Engineer: The target is the bacterial flagellar protein FliJ: MAPKFSLQTVLDVRHSKVEALEIEMGKLQLAQQEKIALEETLQRLKFNLFDQLQDQMVGDMDLVLIEQLRGNIDQVEEGIQITRQVIEELGKRIEAKRRELVAARQDEETLDILKRKEQDRFAAEMRRKENNLQDDLYISRIYRMRNQSV

The starting binder is: SRRDEAQAQLVMLLGRTVMGMSDKEEARRVLERMKRRNRNSPAAQEAARAFLRELDEEEDDDD

Modelled complex:
Amino acid sequence: MAPKFSLQTVLDVRHSKVEALEIEMGKLQLAQQEKIALEETLQRLKFNLFDQLQDQMVGDMDLVLIEQLRGNIDQVEEGIQITRQVIEELGKRIEAKRRELVAARQDEETLDILKRKEQDRFAAEMRRKENNLQDDLYISRIYRMRNQSV
Amino acid sequence: SRRDEAQAQLVMLLGRTVMGMSDKEEARRVLERMKRRNRNSPAAQEAARAFLRELDEEEDDDD
């Protein structure tokens, strides 16, 4: 049975940091995907509003409806620009978080390597103890065989 | 009405975008503008006010 890793508490802390960063990055990526989908919705709405405006330019014009459609197009265009800005800002945060995550994973890996080295040292020690026991049993058997002939 | 519900949906979409802005003063200005531009739609007005209340709660949490 291998002994407890001497730095296990530090390893646990580093693992927890990696997990927290993974969760934070996932939340940012989800938020960005939601904004990308929102921009697509706003773009479709903009084209629909333009189609409606074109329909009003044929035949009898409803000037109140035309002004409302133009106002809605202006609002959607502003919304698209804001959405693009938010997407870009989230992208910068995701990249910054990714760099943090890489560093945290490297810190954890350093301890994982040390843990494997401790496990390897323990395994080598157990092999030496087993070899010593087998040597002792061999010597004891030879000694008994010599004494039993008498 | 259908027009009122359509304007409310527009404000709901735009409000979702605005709540993602890092500049909260600009976000407030955009929401106030939406409220003014949609004065004739009670549902759109209510949606804009809801986003403004949510924005005010975020500012208080930062203090």

Analyst: All structures and binding effects here are model predictions, not experimental findings.

Engineer: In the binder's first helix, Leu14 packs on target Gln75 and Val18 grazes target Ile82, which Val30 contacts from the second helix. Is L14E/V18S/V30T predicted to impair binding?

Analyst: Yes, severely. No reliable pose emerges. Making three hydrophobic side chains polar probably removes needed packing, though no single swap can be blamed.

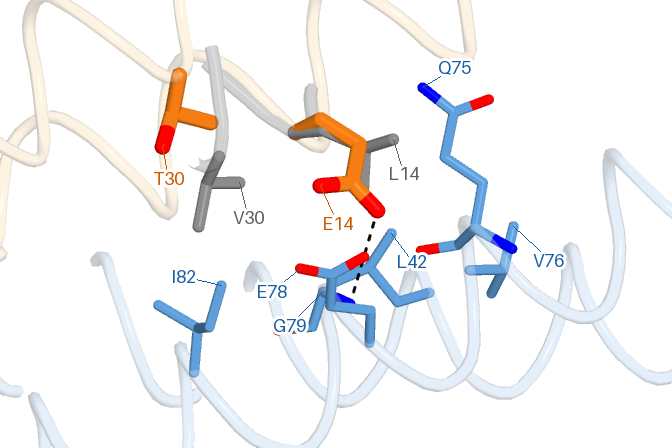
L14E and V30T near target Gln75 and Ile82, with old side chains gray, new ones orange and target residues blue. Throughout, dashed lines are the polar contacts of just the one model drawn; the text goes by what most predictions agree on, which may be fewer bonds.

Engineer: Binder Leu10, in the first helix, rests on target Asn72. Is the L10I variant expected to bind less well than the running best?

Analyst: No, about as well. Isoleucine adds target Val76 and binder Leu14 reaches target Gly79, perhaps offsetting binder Gln7's lost hydrogen bond to Asn72. Leucine stays.

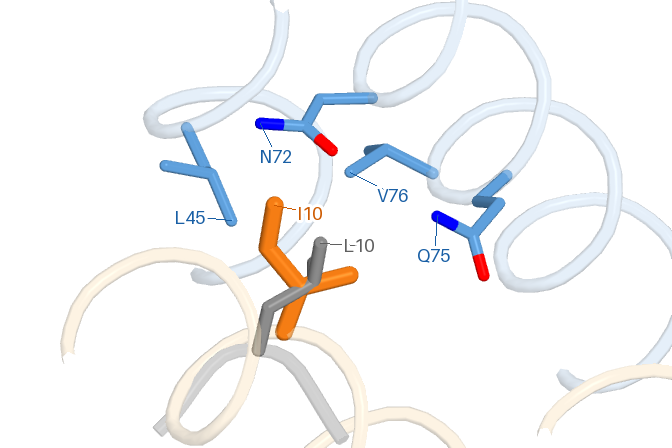
L10I beside target Asn72 and Val76.

Engineer: In the same helix, Arg16 packs on target Leu38 and makes a backbone hydrogen bond with target Lys35. Does R16Q improve predicted binding?

Analyst: No, it is on a par, so arginine stays. The backbone bond survives, and the lost Leu38 contact apparently matters little.

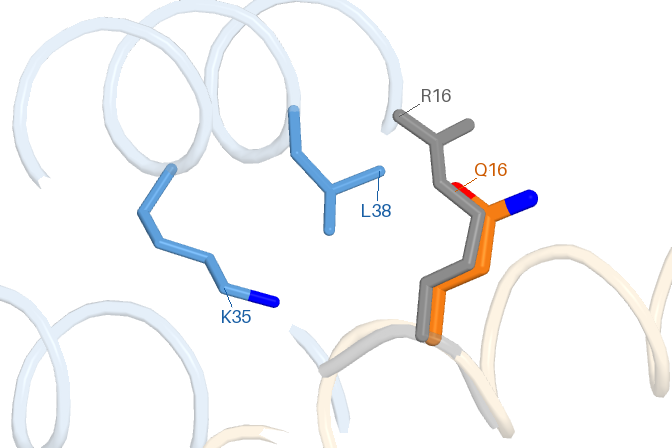
R16Q beside target Lys35 and Leu38.

Engineer: The binder's first-helix Thr17 packs on target Ile82 and Thr83, hydrogen-bonding to the latter. Does changing it along with Leu10 and Val30, as L10F/T17S/V30I, impair modelled binding?

Analyst: Yes, it does. Phenylalanine touches target Leu45, Asn72, Gln75 and Val76, but serine keeps only the hydrogen bond and isoleucine merely grazes target Glu78 and Ile82. Binder Leu13 also leaves target Leu38 and Leu42. These packing losses may outweigh the ring's gains.

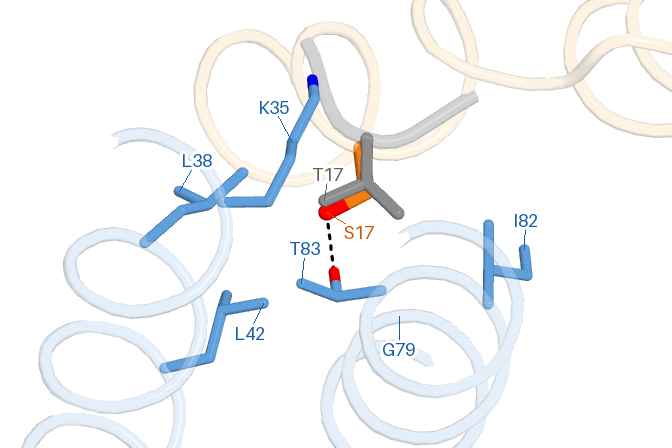
T17S near target Ile82 and Thr83.

Engineer: With T17W alone at that Ile82 and Thr83 contact, is the variant expected to bind less well?

Analyst: Yes, far less well, with no dependable pose. Tryptophan is probably too bulky to fit against the target helix.

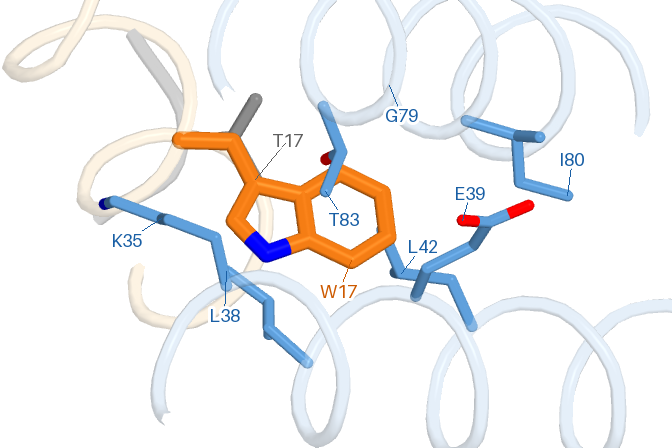
T17W overlaid on the earlier pose, near target Leu38, Gly79 and Thr83.

Engineer: L10F/G20R/N38D changes the binder's Asn72 contact, a first-helix glycine skimming target Lys35 and Val86, and a second-helix asparagine hydrogen-bonded to target Gln75. Does predicted binding improve?

Analyst: No, it declines sharply and the pose shifts. Phenylalanine reaches target Leu45, Leu49, Asn72 and Val76, but arginine only brushes target Thr41 and aspartate has no stable partner. Binder Leu13 loses target Leu38, Thr41 and Leu42, which is probably costly, whichever swap causes it.

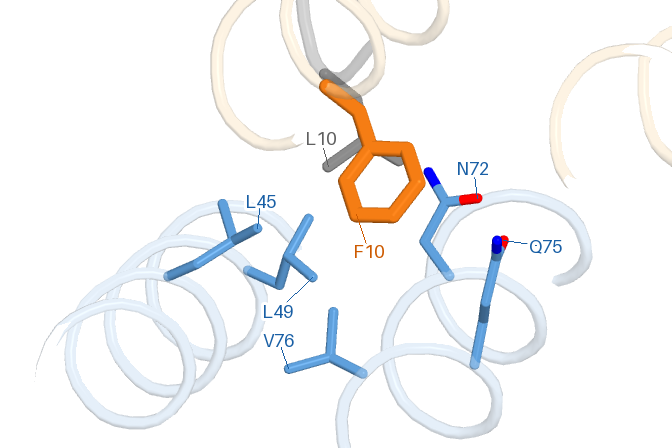
L10F near target Leu45, Leu49 and Val76, with the old binder overlaid on the new pose.

Engineer: Binder Gln7, in the first helix, hydrogen-bonds to target Asn72, while Leu10 packs on Asn72 and Leu14 on Gln75. Is Q7S/L10I/L14Q predicted to impair binding?

Analyst: Yes, badly, leaving no credible pose. L10I alone is tolerated, so suspicion falls on the shortened residue 7 or the polar residue 14.

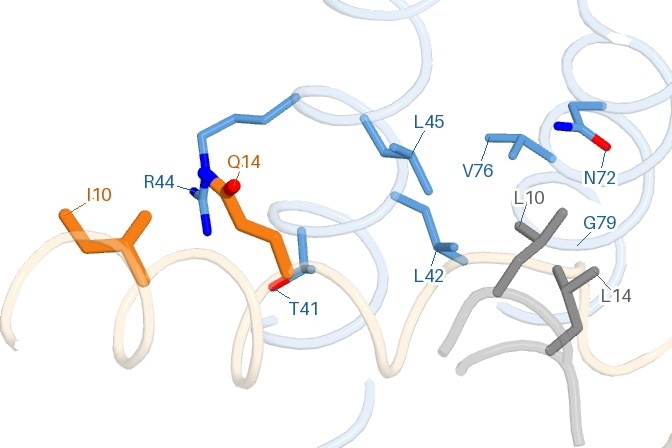
L14Q and L10I overlaid on the earlier pose, near target Leu42, Leu45 and Asn72.

Engineer: L14Y changes only the leucine lying on target Gln75. Is this variant expected to bind less well?

Analyst: Yes, much less well, and its placement is uncertain. The site may not accommodate a broad ring with a polar tip.

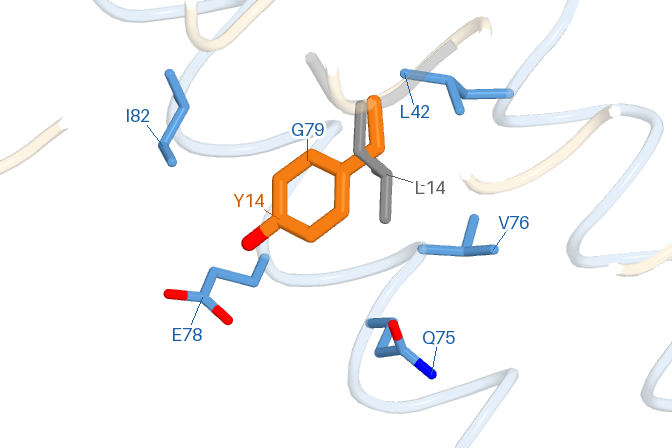
L14Y near target Leu42, Gln75 and Gly79.

Engineer: Binder Arg33, in the second helix, forms a salt bridge with target Glu78. Does R33Y improve modelled binding?

Analyst: No, it falls steeply. Tyrosine finds no lasting partner. Despite new packing on target Gln68, binder Leu13, Val30 and Asn38 each lose a contact, suggesting that the charge pair helps seat the binder.

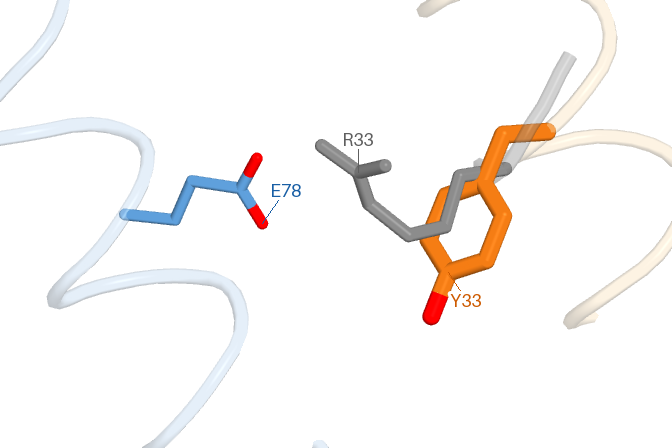
R33Y near target Glu78.

Engineer: Back at binder Leu10, on target Asn72, is L10M predicted to impair binding?

Analyst: No, it improves binding and becomes the running best. Methionine packs on target Leu45, Asn72, Gln75 and Val76, although binder Ser22 loses its hydrogen bond to target Glu89. Phenylalanine can reach the same residues, so methionine's advantage may be a flexible chain that fits without dislodging binder Leu13.

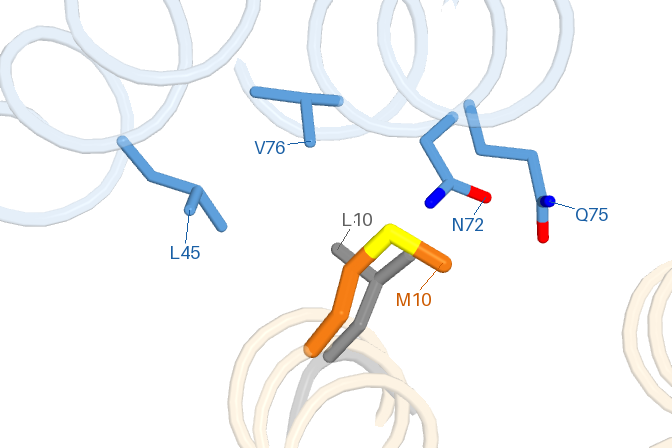
L10M among target Leu45, Asn72, Gln75 and Val76.

Engineer: Binder Ala8 and Met19 in the first helix, and Asp63 at the tail, have no steady target contacts. Is the A8G/M19L/D63Q variant expected to bind less well?

Analyst: No, about as well, and it is not kept. The replacements also stay off the target. Target Leu38 trades binder Leu13 for Thr17, which loses its hydrogen bond, with little apparent consequence.

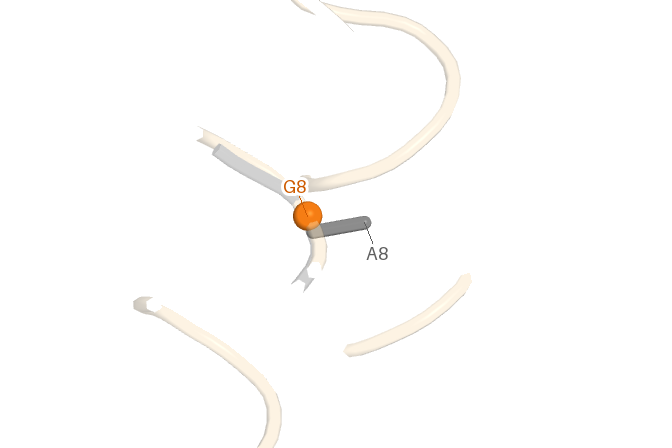
A8G, with no target residue close enough to draw.

Engineer: Binder Arg16 still contacts target Lys35 and Leu38. With Met10 in place, does R16Q improve predicted binding?

Analyst: No, it is level again, so arginine remains. Only the backbone bond persists, and that presumably needs no particular side chain.

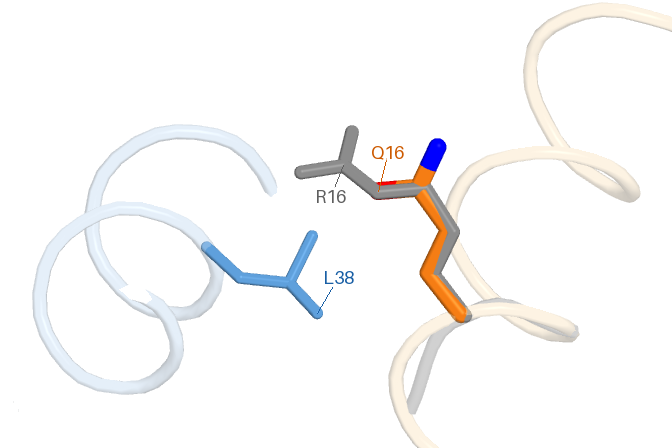
R16Q beside target Leu38.

Engineer: Does L14N, at the binder's packing contact with target Gln75, impair modelled binding?

Analyst: Yes, drastically, with no trustworthy pose. Asparagine is close to leucine in size but polar. Taken with the other swaps here, this suggests a need for both leucine's shape and its hydrophobicity.

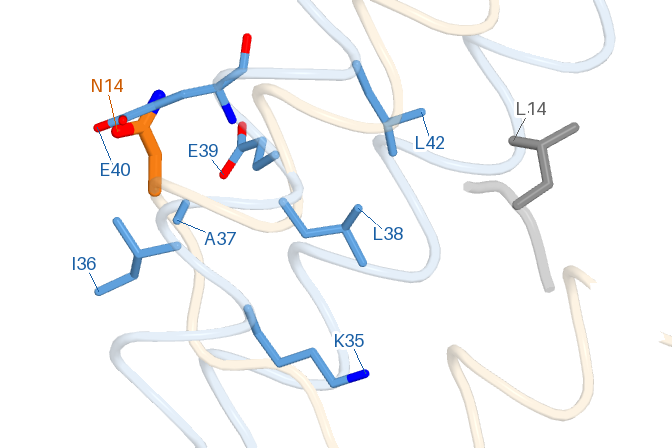
L14N overlaid on the earlier pose, near target Lys35, Leu38 and Leu42.

Engineer: Binder Lys24, in the second helix, makes no regular target contact. Is the K24F variant expected to bind less well?

Analyst: No, about as well, so lysine stays. The ring finds no partner, which probably explains the tie. Far away, binder Arg3 slips off target Leu65.

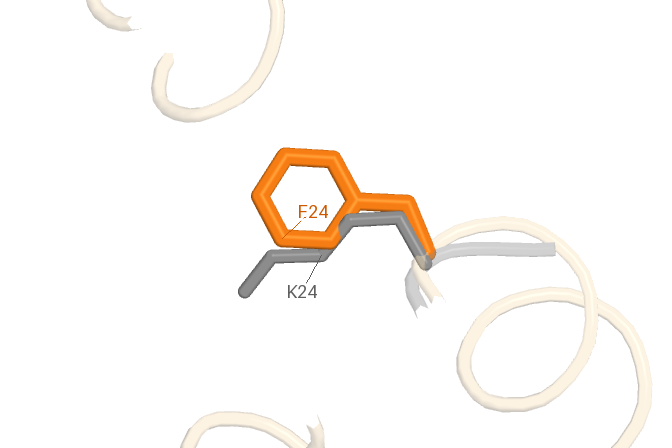
K24F, with no target residue within drawing range.

Engineer: R33K changes the binder arginine paired with target Glu78. Does predicted binding improve?

Analyst: No, it is comparable, and arginine is retained. Lysine preserves the salt bridge where tyrosine cannot, so positive charge seems to be what counts.

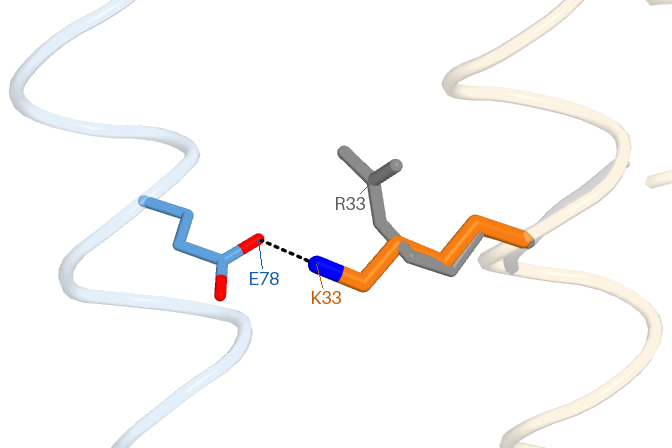
R33K beside target Glu78.

Engineer: Binder Thr17 contacts target Ile82 and Thr83, loop residue Met21 packs on Ile82, and Ala44 in the third helix is off the interface. Is T17A/M21L/A44G predicted to impair binding?

Analyst: No, it improves binding, giving a new running best. Alanine keeps only the packing on Thr83, leucine spans target Ile82, Gln85 and Val86, and glycine stays off the target. Binder Val18 now packs on Ile82, and Ser22 regains target Glu89 with side-chain and backbone hydrogen bonds. A smaller residue 17 may let the loop settle closer, but the swaps' contributions cannot be separated.

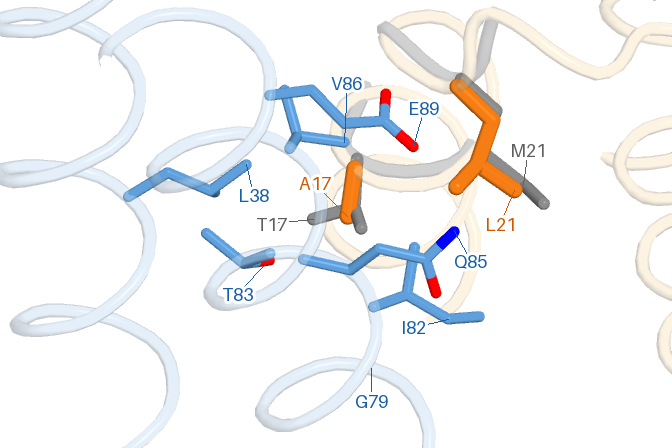
T17A and M21L near target Ile82, Thr83, Gln85 and Val86.

Engineer: Binder Arg3, early in the first helix, packs on target Leu65. Is the R3E variant expected to bind less well?

Analyst: No, about as well, and it is not adopted. Glutamate makes no stable contact, so this edge of the interface appears to contribute little.

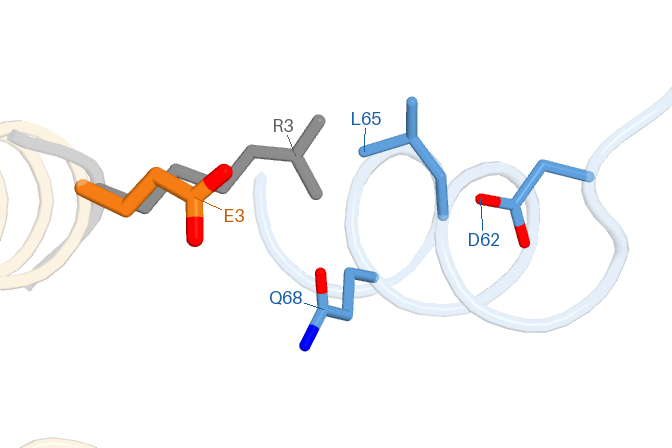
R3E near target Asp62, Leu65 and Gln68.

Engineer: Which design is best overall?

Analyst: The one carrying L10M/T17A/M21L/A44G, which has a confidently modelled interface and is predicted to bind far better than the start: SRRDEAQAQMVMLLGRAVMGLSDKEEARRVLERMKRRNRNSPAGQEAARAFLRELDEEEDDDD

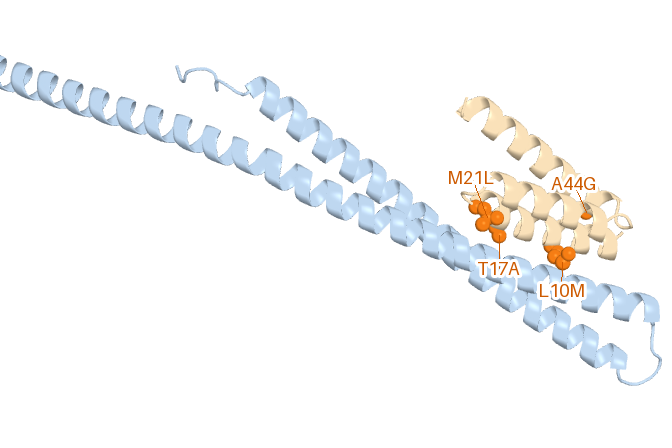
The final complex, with the target pale blue, the binder pale orange and side chains that differ from the start as orange spheres.

Engineer: What does this target want from a binder?

Analyst: The predictions favor nonpolar side chains along the binder's first helix and the following loop. That means flexible methionine at 10 reaching target Leu45 and Val76, leucine at 13 on Leu38 and Leu42, and leucine at 14 on Gln75. A small residue at 17 against target Thr83 is favored in combination with leucine at 21 across Ile82, Gln85 and Val86, while binder Val18 and Val30 also cover Ile82.

Among polar contacts, they favor arginine or lysine at binder position 33 for target Glu78. The best model also pairs binder Arg37 with Glu78, and hydrogen-bonds binder Gln7 to Gln68 and Asn72, Ser22 to Glu89, and Asn38 to Gln75. Binder positions 3, 16 and 24 look tolerant. The changes to avoid are polar or aromatic residues at 14, great bulk at 17, loss of the positive charge at 33, and combinations that pull Leu13 off its hydrophobic patch.